# Reshaping a nanobody against a Bacillota redox protein

The starting design is a nanobody of 124 residues, and the target is a C_GCAxxG_C_C family redox protein from Bacillota, or possibly one domain of it. At the outset, the modelling cannot say with confidence where the nanobody sits.

Target sequence: MDDMALEARSRAGNKFKDGLNCSESILHAFNEMMNNPLNPESLKMATGFGGGLGHAGCMCGALTGSVMILGLLKGRLDPTQSREPGYDAAHDFHDRFSNENGGTCCRVLNPHEFDSPEHLRRCLKLTGGTAKLLMEFIQEKDLVDSEFAWTV

Starting nanobody: QVQLQESGGGLVQAGGSLRLSCAASGRTSSLYAMGWFRQAPGKEREFVAAVNLVFDTTYYADSVKGRFTISRDNAKNTVFLQMNSLKPEDTAVYYCAGLSEYESPRTESLYSYWGKGTQVTVSS

Predicted starting complex, target first:
């Protein structure tokens, strides 16, 4: 197992235990590992994705948080640039997430009442596991970029 | 709602120990964390220690790490703060607090329930 993937799992899990939601935990953990490229105010963007869009039940915040990180690596700022690199990364990761976990919606992945102890314990596992999967995906796709001074 | 009652405060010489207790009653199943905060005369209230009741994770202010230990009983309705190697700087009113939202256990403003406080005085 790769040291960076285990570090990602640990950081995201600890963020979740500290009270962040699954989307925030992924975003904050990877922002740290990428040497904090995001403006601190931008981290607020993840809050609404928790609980499948504020407890609406879909889409899982660990997945949407991961796609935000892939956006840093493969996204675009200008419509004259191709959107396909970002689309391809998101689609491929979506499929890996779904295959690994058996779905993409909180309602399916975690059928317990929102914020019950059982729901939180399962969400911790999902969040940590997804952070690990995302880091493995990033490394497999050669998406570790010298622009970001990755740390362990 | 939730009621919190502190006990165990008192006067102790520097280097000594005290054990604070906080008994929770009422709708205690609504709590995600319990914590201790303290306020010295003329100072802002500050975080001391907390325990996450879902994951059993403990949190400590840097000033008390290695000297203070937070724990809870099997019923999870009582939280204890074991304070060892006490210093005059630890003199304060110690408040027990209960967190009813899944939020950071370190952040004072997020706690909804508060005890009346218990005085701890450490003499040199």
């Amino acid at each position: 197992m790769d040291d960076m993937a285990l570090e990602a799992r640990s950081r995201a899990g600890n963020k979740f235990k500290d009270g962040l939601n699954c989307s925030e935990s992924i975003l904050h953990a990877f922002n740290e590992m990428m040497n904090n490229p995001l403006n601190p105010e931008s981290l607020k963007m993840a809050t609404g994705f928790g609980g499948g869009l504020g407890h609406a039940g879909c889409m899982c915040g660990a997945l949407t948080g991961s796609v935000m990180i892939l956006g840093l690596l493969k996204g675009r700022l200008d419509p004259t640039q191709s959107r396909e690199p970002g689309y391809d990364a998101a689609h491929d990761f979506h499929d890996r997430f779904s295959n690994e976990n058996g779905g993409t919606c909180c309602r399916v992945l975690n059928p317990h009442e929102f914020d019950s102890p059982e729901h939180l314990r399962r969400c911790l596992k999902l969040t940590g596991g997804t952070a690990k999967l995302l880091m493995e995906f990033i490394q497999e796709k050669d998406l570790v970029d010298s622009e970001f001074a990755w740390t362990v | 709602q939730v009621q919190l009652q502190e006990s165990g405060g008192g006067l102790v010489q520097a280097g000594g120990s005290l054990r604070l207790s906080c008994a929770a009653s009422g709708r205690t199943s609504s709590l995600y964390a319990m914590g201790w905060f303290r306020q010295a005369p003329g100072k802002e209230r500050e975080f001391v220690a907390a325990v996450n009741l879902v994951f059993d994770t403990t949190y400590y202010a840097d000033s008390v790490k290695g000297r203070f230990t937070i724990s809870r009983d099997n019923a999870k309705n009582t939280v204890f703060l074991q304070m060892n190697s006490l210093k005059p700087e630890d003199t304060a009113v110690y408040y027990c607090a209960g967190l009813s939202e899944y939020e950071s256990p370190r952040t004072e403003s997020l706690y909804s329930y508060w005890g009346k406080g218990t005085q701890v005085t450490v003499s040199s």

All structures here, and all verdicts on whether binding rises, falls or holds, come from computation rather than measurement. Residues are numbered sequentially along each chain, without an antibody numbering scheme. Every replacement is in the nanobody, usually in view of the target through one of its three binding loops, CDR1, CDR2 and CDR3. Each trial is built on and compared with the parent sequence, meaning the best design so far.

Trial 1. What does F55V do in CDR2? Result: The variant is a poorer predicted binder. Valine trades an aromatic ring for a short, branched side chain. Neither version has a reliable placement on the target, so contacts cannot explain the decline.

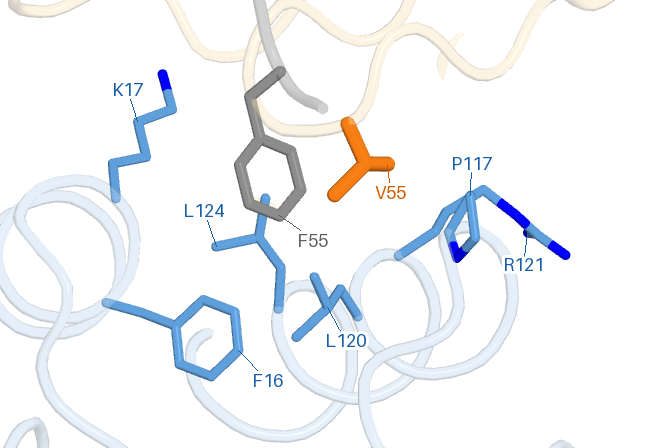
F55V near target F16, K17, L120, R121 and L124, with the old side chain gray, the new one orange and target residues blue. These views use one predicted model apiece and draw its polar contacts as dashes; the discussion ignores those that don't recur across predictions.

Trial 2. How does T57A/Y102L fare, with one replacement in CDR2 and one in CDR3? Result: The pair makes a poorer predicted binder. Both positions lose a hydroxyl, and 102 also loses its ring. The placement stays uncertain, and neither replacement can be singled out.

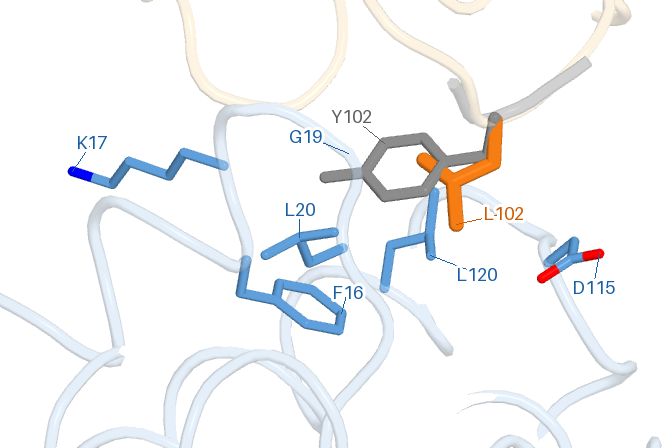
Y102L with target F16, K17, G19 and L120.

Trial 3. What happens with Y32L/Y102G, which removes tyrosines from CDR1 and CDR3? Result: Predicted binding weakens. Leucine keeps some hydrophobic bulk, while glycine leaves no side chain, but there is still no dependable complex to interpret.

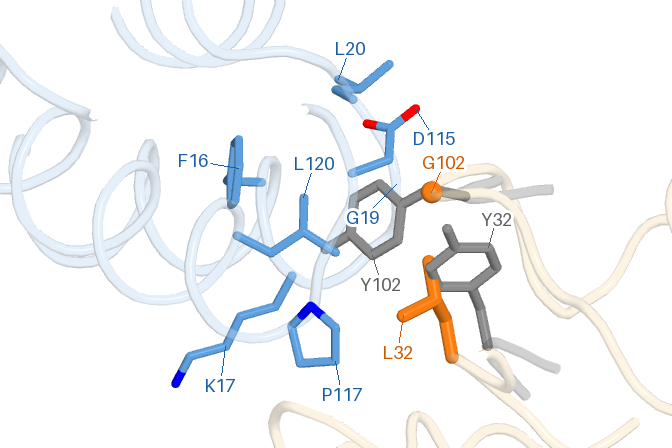
Y32L and Y102G with target F16, K17, D115 and L120.

Trial 4. What comes of P105Q in CDR3? Result: This is a better predicted binder, and it becomes the parent sequence. The nanobody now has a credible position against the target's F16–G19 stretch, where a helix runs into a loop, and the nearby helix bearing L120. Nanobody F55 packs against target F16, K17, L120, R121 and L124, while Y32 and Y102 both pack and make hydrogen bonds. Q105 itself only grazes target K17, D18 and G19. Proline restricts the backbone, so its removal may let CDR3 settle, with glutamine's polar amide suiting the charged surroundings.

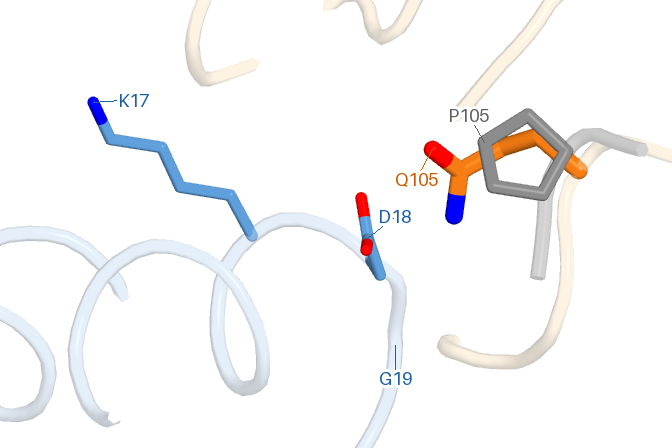
P105Q with target K17, D18 and G19.

Trial 5. How does Y32L/F55M compare? Result: Predicted binding is about level, and the parent sequence stays. Y32 packs on target D115 and L120 and hydrogen bonds to the D115 backbone, whereas L32 keeps only L120. M55 retains the phenylalanine's partners except R121. Elsewhere, nanobody V54 picks up R121 and Y102 gains packing on F16, while hydrogen bonds from N52 to the target's K17 backbone and from Y59 to target D18 disappear. Long, flexible methionine seems able to cover much of the ring's patch, and the new packing may offset the losses.

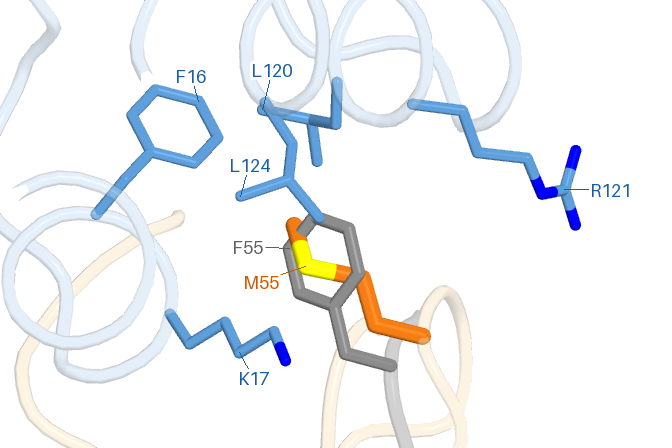
F55M with target F16, K17, L120, R121 and L124.

Trial 6. What about F55Y/Y102L? Result: The design is a poorer predicted binder, and its placement becomes uncertain. In the parent sequence, Y102 hydrogen bonds to the backbone of target F16 and K17 and packs on G19 and L120. Leucine has neither the ring nor the hydroxyl, while tyrosine adds a polar tip at the largely hydrophobic contact of position 55. Either could be responsible.

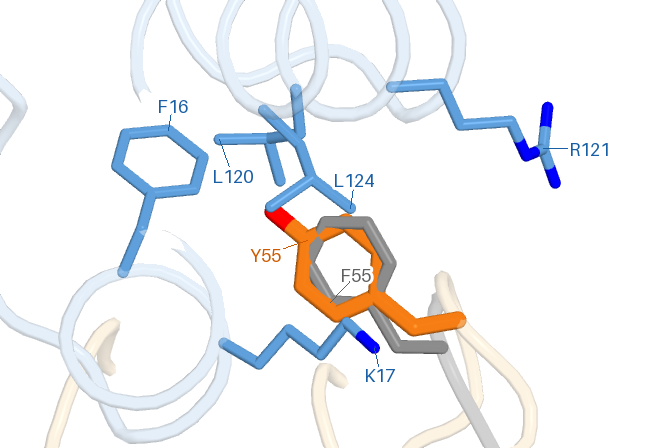
F55Y with target F16, K17, L120, R121 and L124.

Trial 7. What does F55L do on its own? Result: Leucine gives a poorer predicted binder, with no trustworthy position on the target. F55 spans both target helices, from F16 and K17 to L120, R121 and L124. Hydrophobicity alone appears insufficient, perhaps because leucine lacks the reach of phenylalanine or methionine.

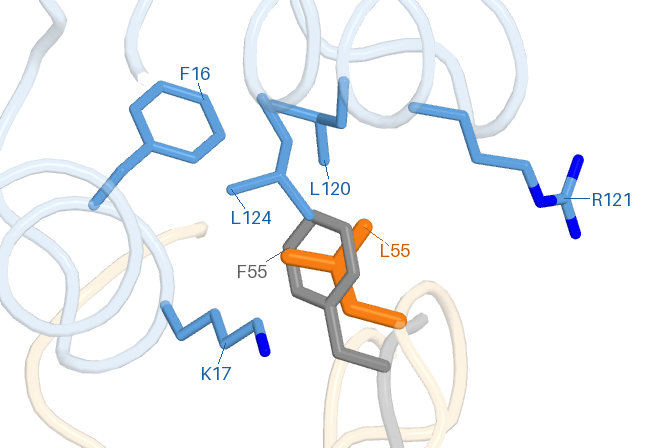
F55L with target F16, K17, L120, R121 and L124.

Trial 8. How does Q105Y play out in CDR3? Result: It is a far poorer predicted binder, and the complex is no longer well defined. Glutamine's light touch on target K17, D18 and G19 hardly explains so large a drop. A bulky ring may fit badly where a slender polar side chain is accommodated.

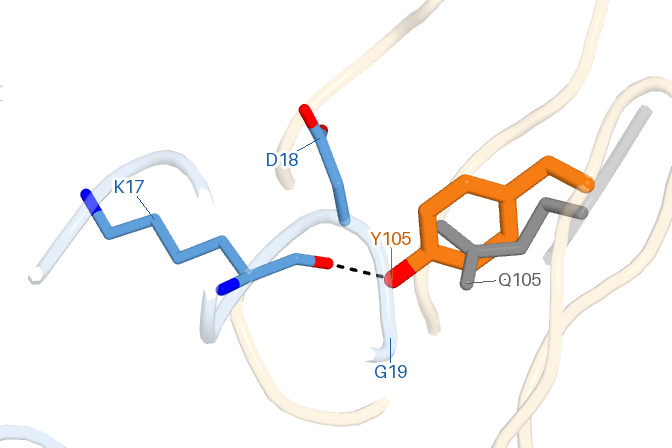
Q105Y with target K17, D18 and G19.

Trial 9. And F55I? Result: Predicted binding falls sharply. The ring's packing across the target helices gives way to an uncertain placement. Isoleucine, like valine, branches next to the backbone and probably cannot spread over the same surface.

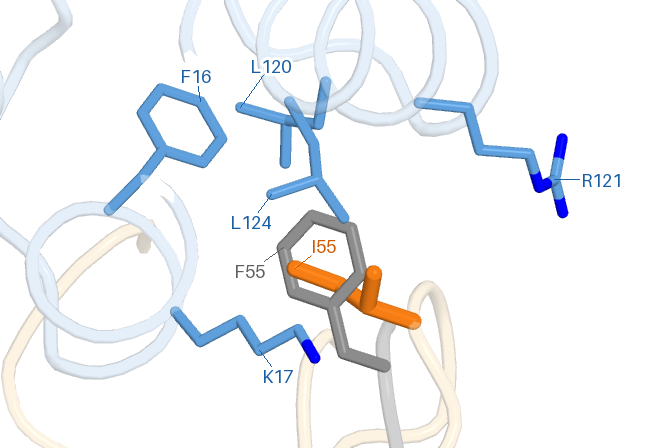
F55I with target F16, K17, L120, R121 and L124.

Trial 10. What follows from Y32F/V54S, in CDR1 and CDR2? Result: Together they yield a poorer predicted binder that cannot be placed reliably. F32 lacks the hydroxyl that presumably bonds to the target's D115 backbone, and serine puts a small polar group where V54 packs on target L120. Since trial 5 tolerates losing that hydrogen bond, serine is a plausible cause, though it is not tested alone.

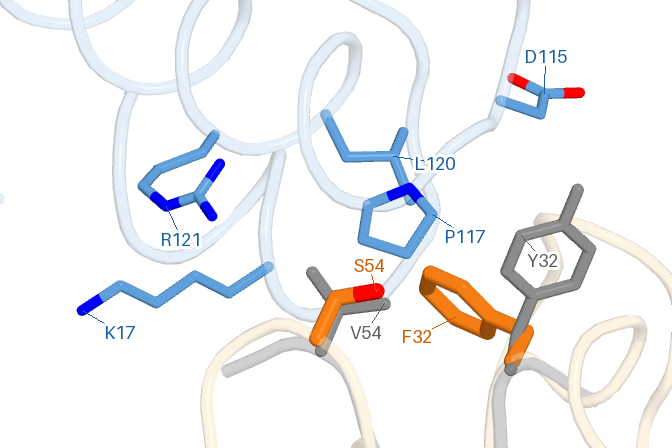
Y32F and V54S with target D115, P117 and L120.

Trial 11. What is the effect of Y102F? Result: The variant is a comparable predicted binder and is not carried forward. The hydrogen bonds from 102 to the target's F16 and K17 backbone vanish, but the ring still packs on G19 and L120 and adds F16. Nanobody N52 loses its bond to the K17 backbone, while T57 and Y59 gain packing on target K17 and D18, respectively. The ring may matter more than its hydroxyl.

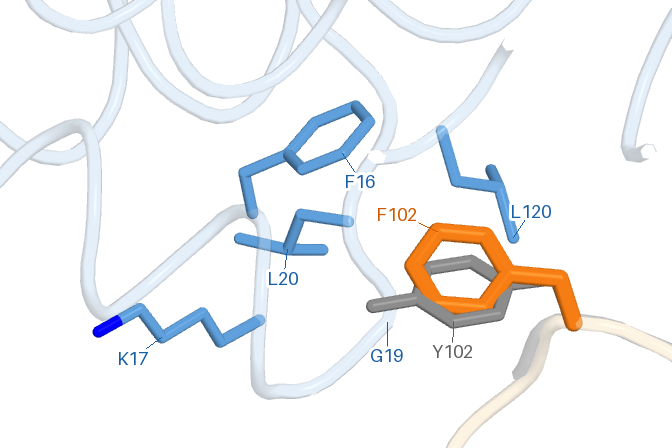
Y102F with target F16, K17, G19 and L120.

Trial 12. Where does Q105I lead? Result: It leads to a poorer predicted binder with no clear docking position. Isoleucine cannot offer side-chain hydrogen bonds to the polar K17–G19 stretch that glutamine brushes. With proline and tyrosine also behind glutamine, this position seems to prefer something both flexible and polar.

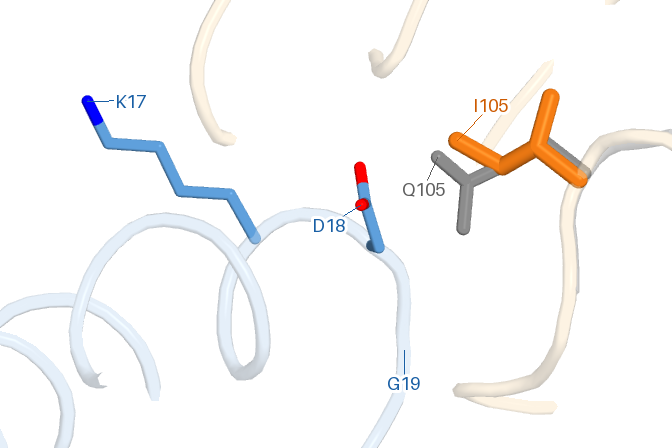
Q105I with target K17, D18 and G19.

Trial 13. What does E103S change in CDR3? Result: The design is a far better predicted binder and takes over as the parent sequence. Both glutamate and serine make only marginal contact with target D18 and G19, but nanobody Q105 now hydrogen bonds to the D18 backbone. Removing a long, negative side chain beside the negative D18 plausibly eases repulsion and lets the loop settle closer.

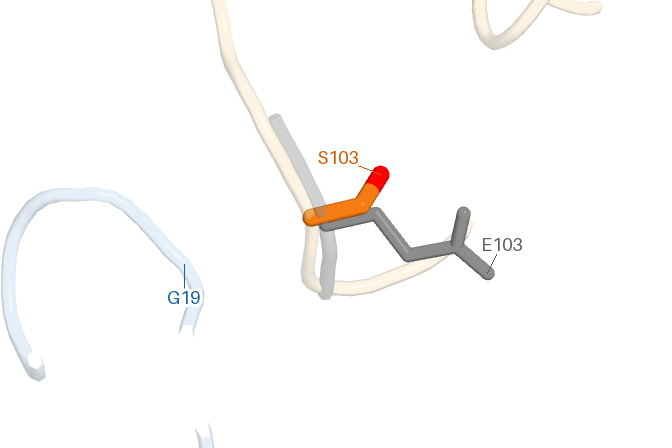
E103S with target G19.

Trial 14. How does the new parent sequence respond to F55G? Result: Glycine makes it a much poorer predicted binder, without a convincing placement. No side chain remains to cover target F16, K17, L120, R121 and L124, which supports reading F55 as a central anchor.

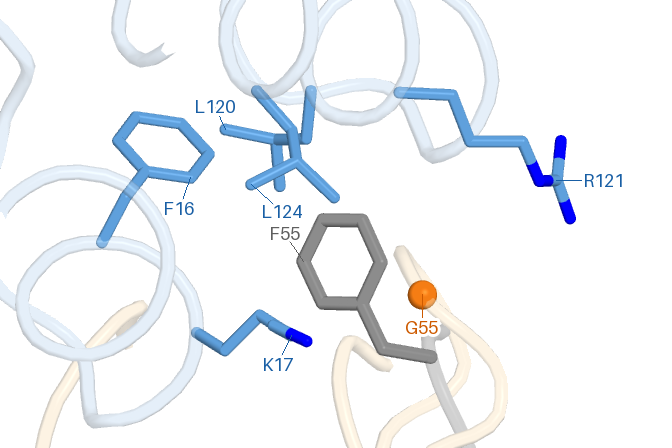
F55G with target F16, K17, L120, R121 and L124.

Trial 15. What happens under F55Y/S103T? Result: Predicted binding drops steeply. Y55 keeps the phenylalanine's packing partners and adds a hydrogen bond to the target's L120 backbone, while T103 skims D18 and G19 as serine does. However, nanobody N52 and Y102 both lose their bonds to the target's K17 backbone. The extra hydroxyl or the extra methyl may shift the fit, but the trial cannot separate them. A new hydrogen bond is no guarantee of a better design.

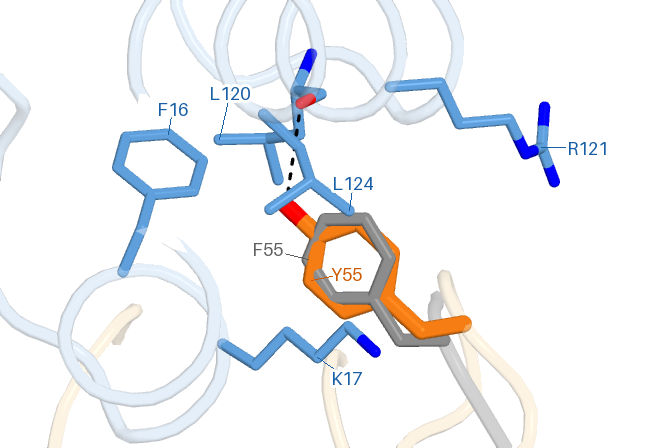
F55Y with target F16, K17, L120, R121 and L124.

Trial 16. What about combining F55I/Y102L? Result: This is a far poorer predicted binder, and its position on the target is unresolved. Both rings that pack on target L120 are removed, along with Y102's hydrogen bonds. F55I alone is very costly in trial 9, so the leucine's share is unknown.

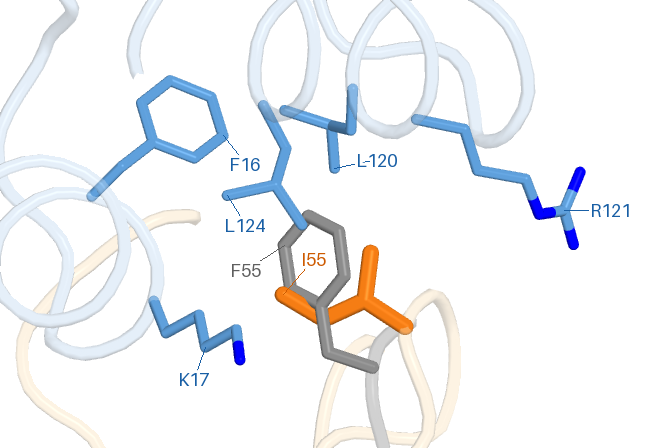
F55I with target F16, K17, L120, R121 and L124.

Trial 17. How does V54I/Y59H fare in CDR2? Result: A better predicted binder emerges and becomes the parent sequence. I54 packs on target P117 and L120, as valine does, and its extra carbon may fill that hydrophobic surface more fully. H59 gives up tyrosine's hydrogen bonds to target D18 and the K17 backbone, keeping only a faint contact with D18. The contacts do not clearly explain the gain, and neither replacement can take the credit alone.

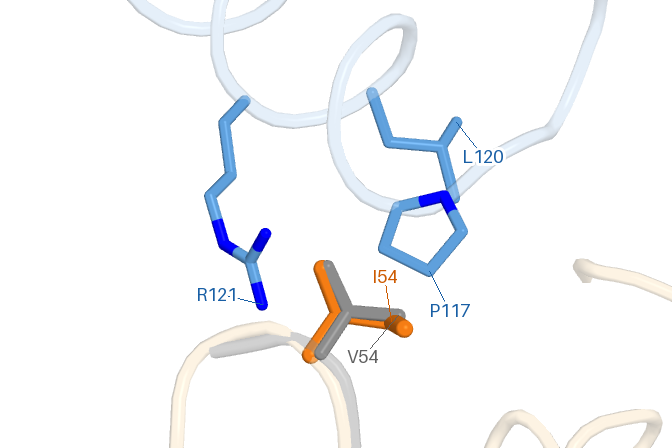
V54I with target P117, L120 and R121.

The best design overall carries V54I/Y59H/E103S/P105Q. It is a far better predicted binder than the start, with a confidently modelled interface.

Final nanobody: QVQLQESGGGLVQAGGSLRLSCAASGRTSSLYAMGWFRQAPGKEREFVAAVNLIFDTTHYADSVKGRFTISRDNAKNTVFLQMNSLKPEDTAVYYCAGLSEYSSQRTESLYSYWGKGTQVTVSS

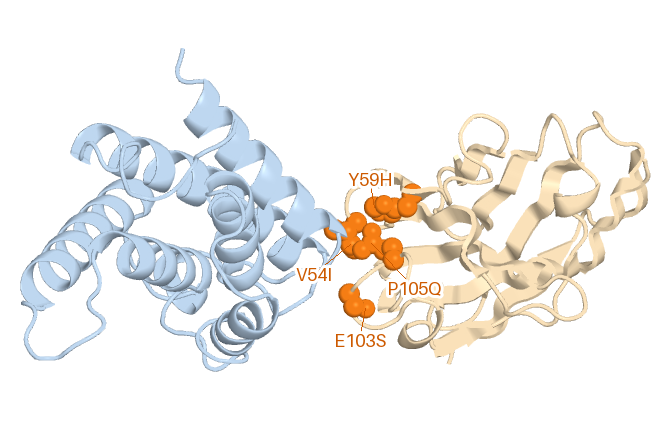
The final complex, with the target pale blue, the nanobody pale orange and side chains that differ from the start as orange spheres.

So what does this target want from a binder? The predictions favor hydrophobic cover around target L120, supplied by nanobody Y32, I54, F55 and Y102. Position 55 does best with phenylalanine bridging the target helices, although methionine is tolerated alongside Y32L. Position 102 suits an aromatic ring, either tyrosine or phenylalanine, and 54 suits a hydrophobic residue such as valine or isoleucine. Y32 also bonds to the target's D115 backbone, but that bond appears dispensable.

Along the target's F16–G19 stretch, the predictions favor polar groups that meet the backbone. In the final model, nanobody N52 bonds to K17, Y102 to F16 and K17, and Q105 to K17 and D18, with a small, neutral serine nearby at 103.

The predictions disfavor glycine or branched aliphatic residues at 55, glutamate at 103, and proline, isoleucine or tyrosine at 105. Tyrosine at 55, serine at 54, threonine at 103 and leucine or glycine at 102 appear only in poorer pairs, so the case against each is less certain. Nanobody framework K76 also lies near target R121, a possible like-charge repulsion that no trial tests.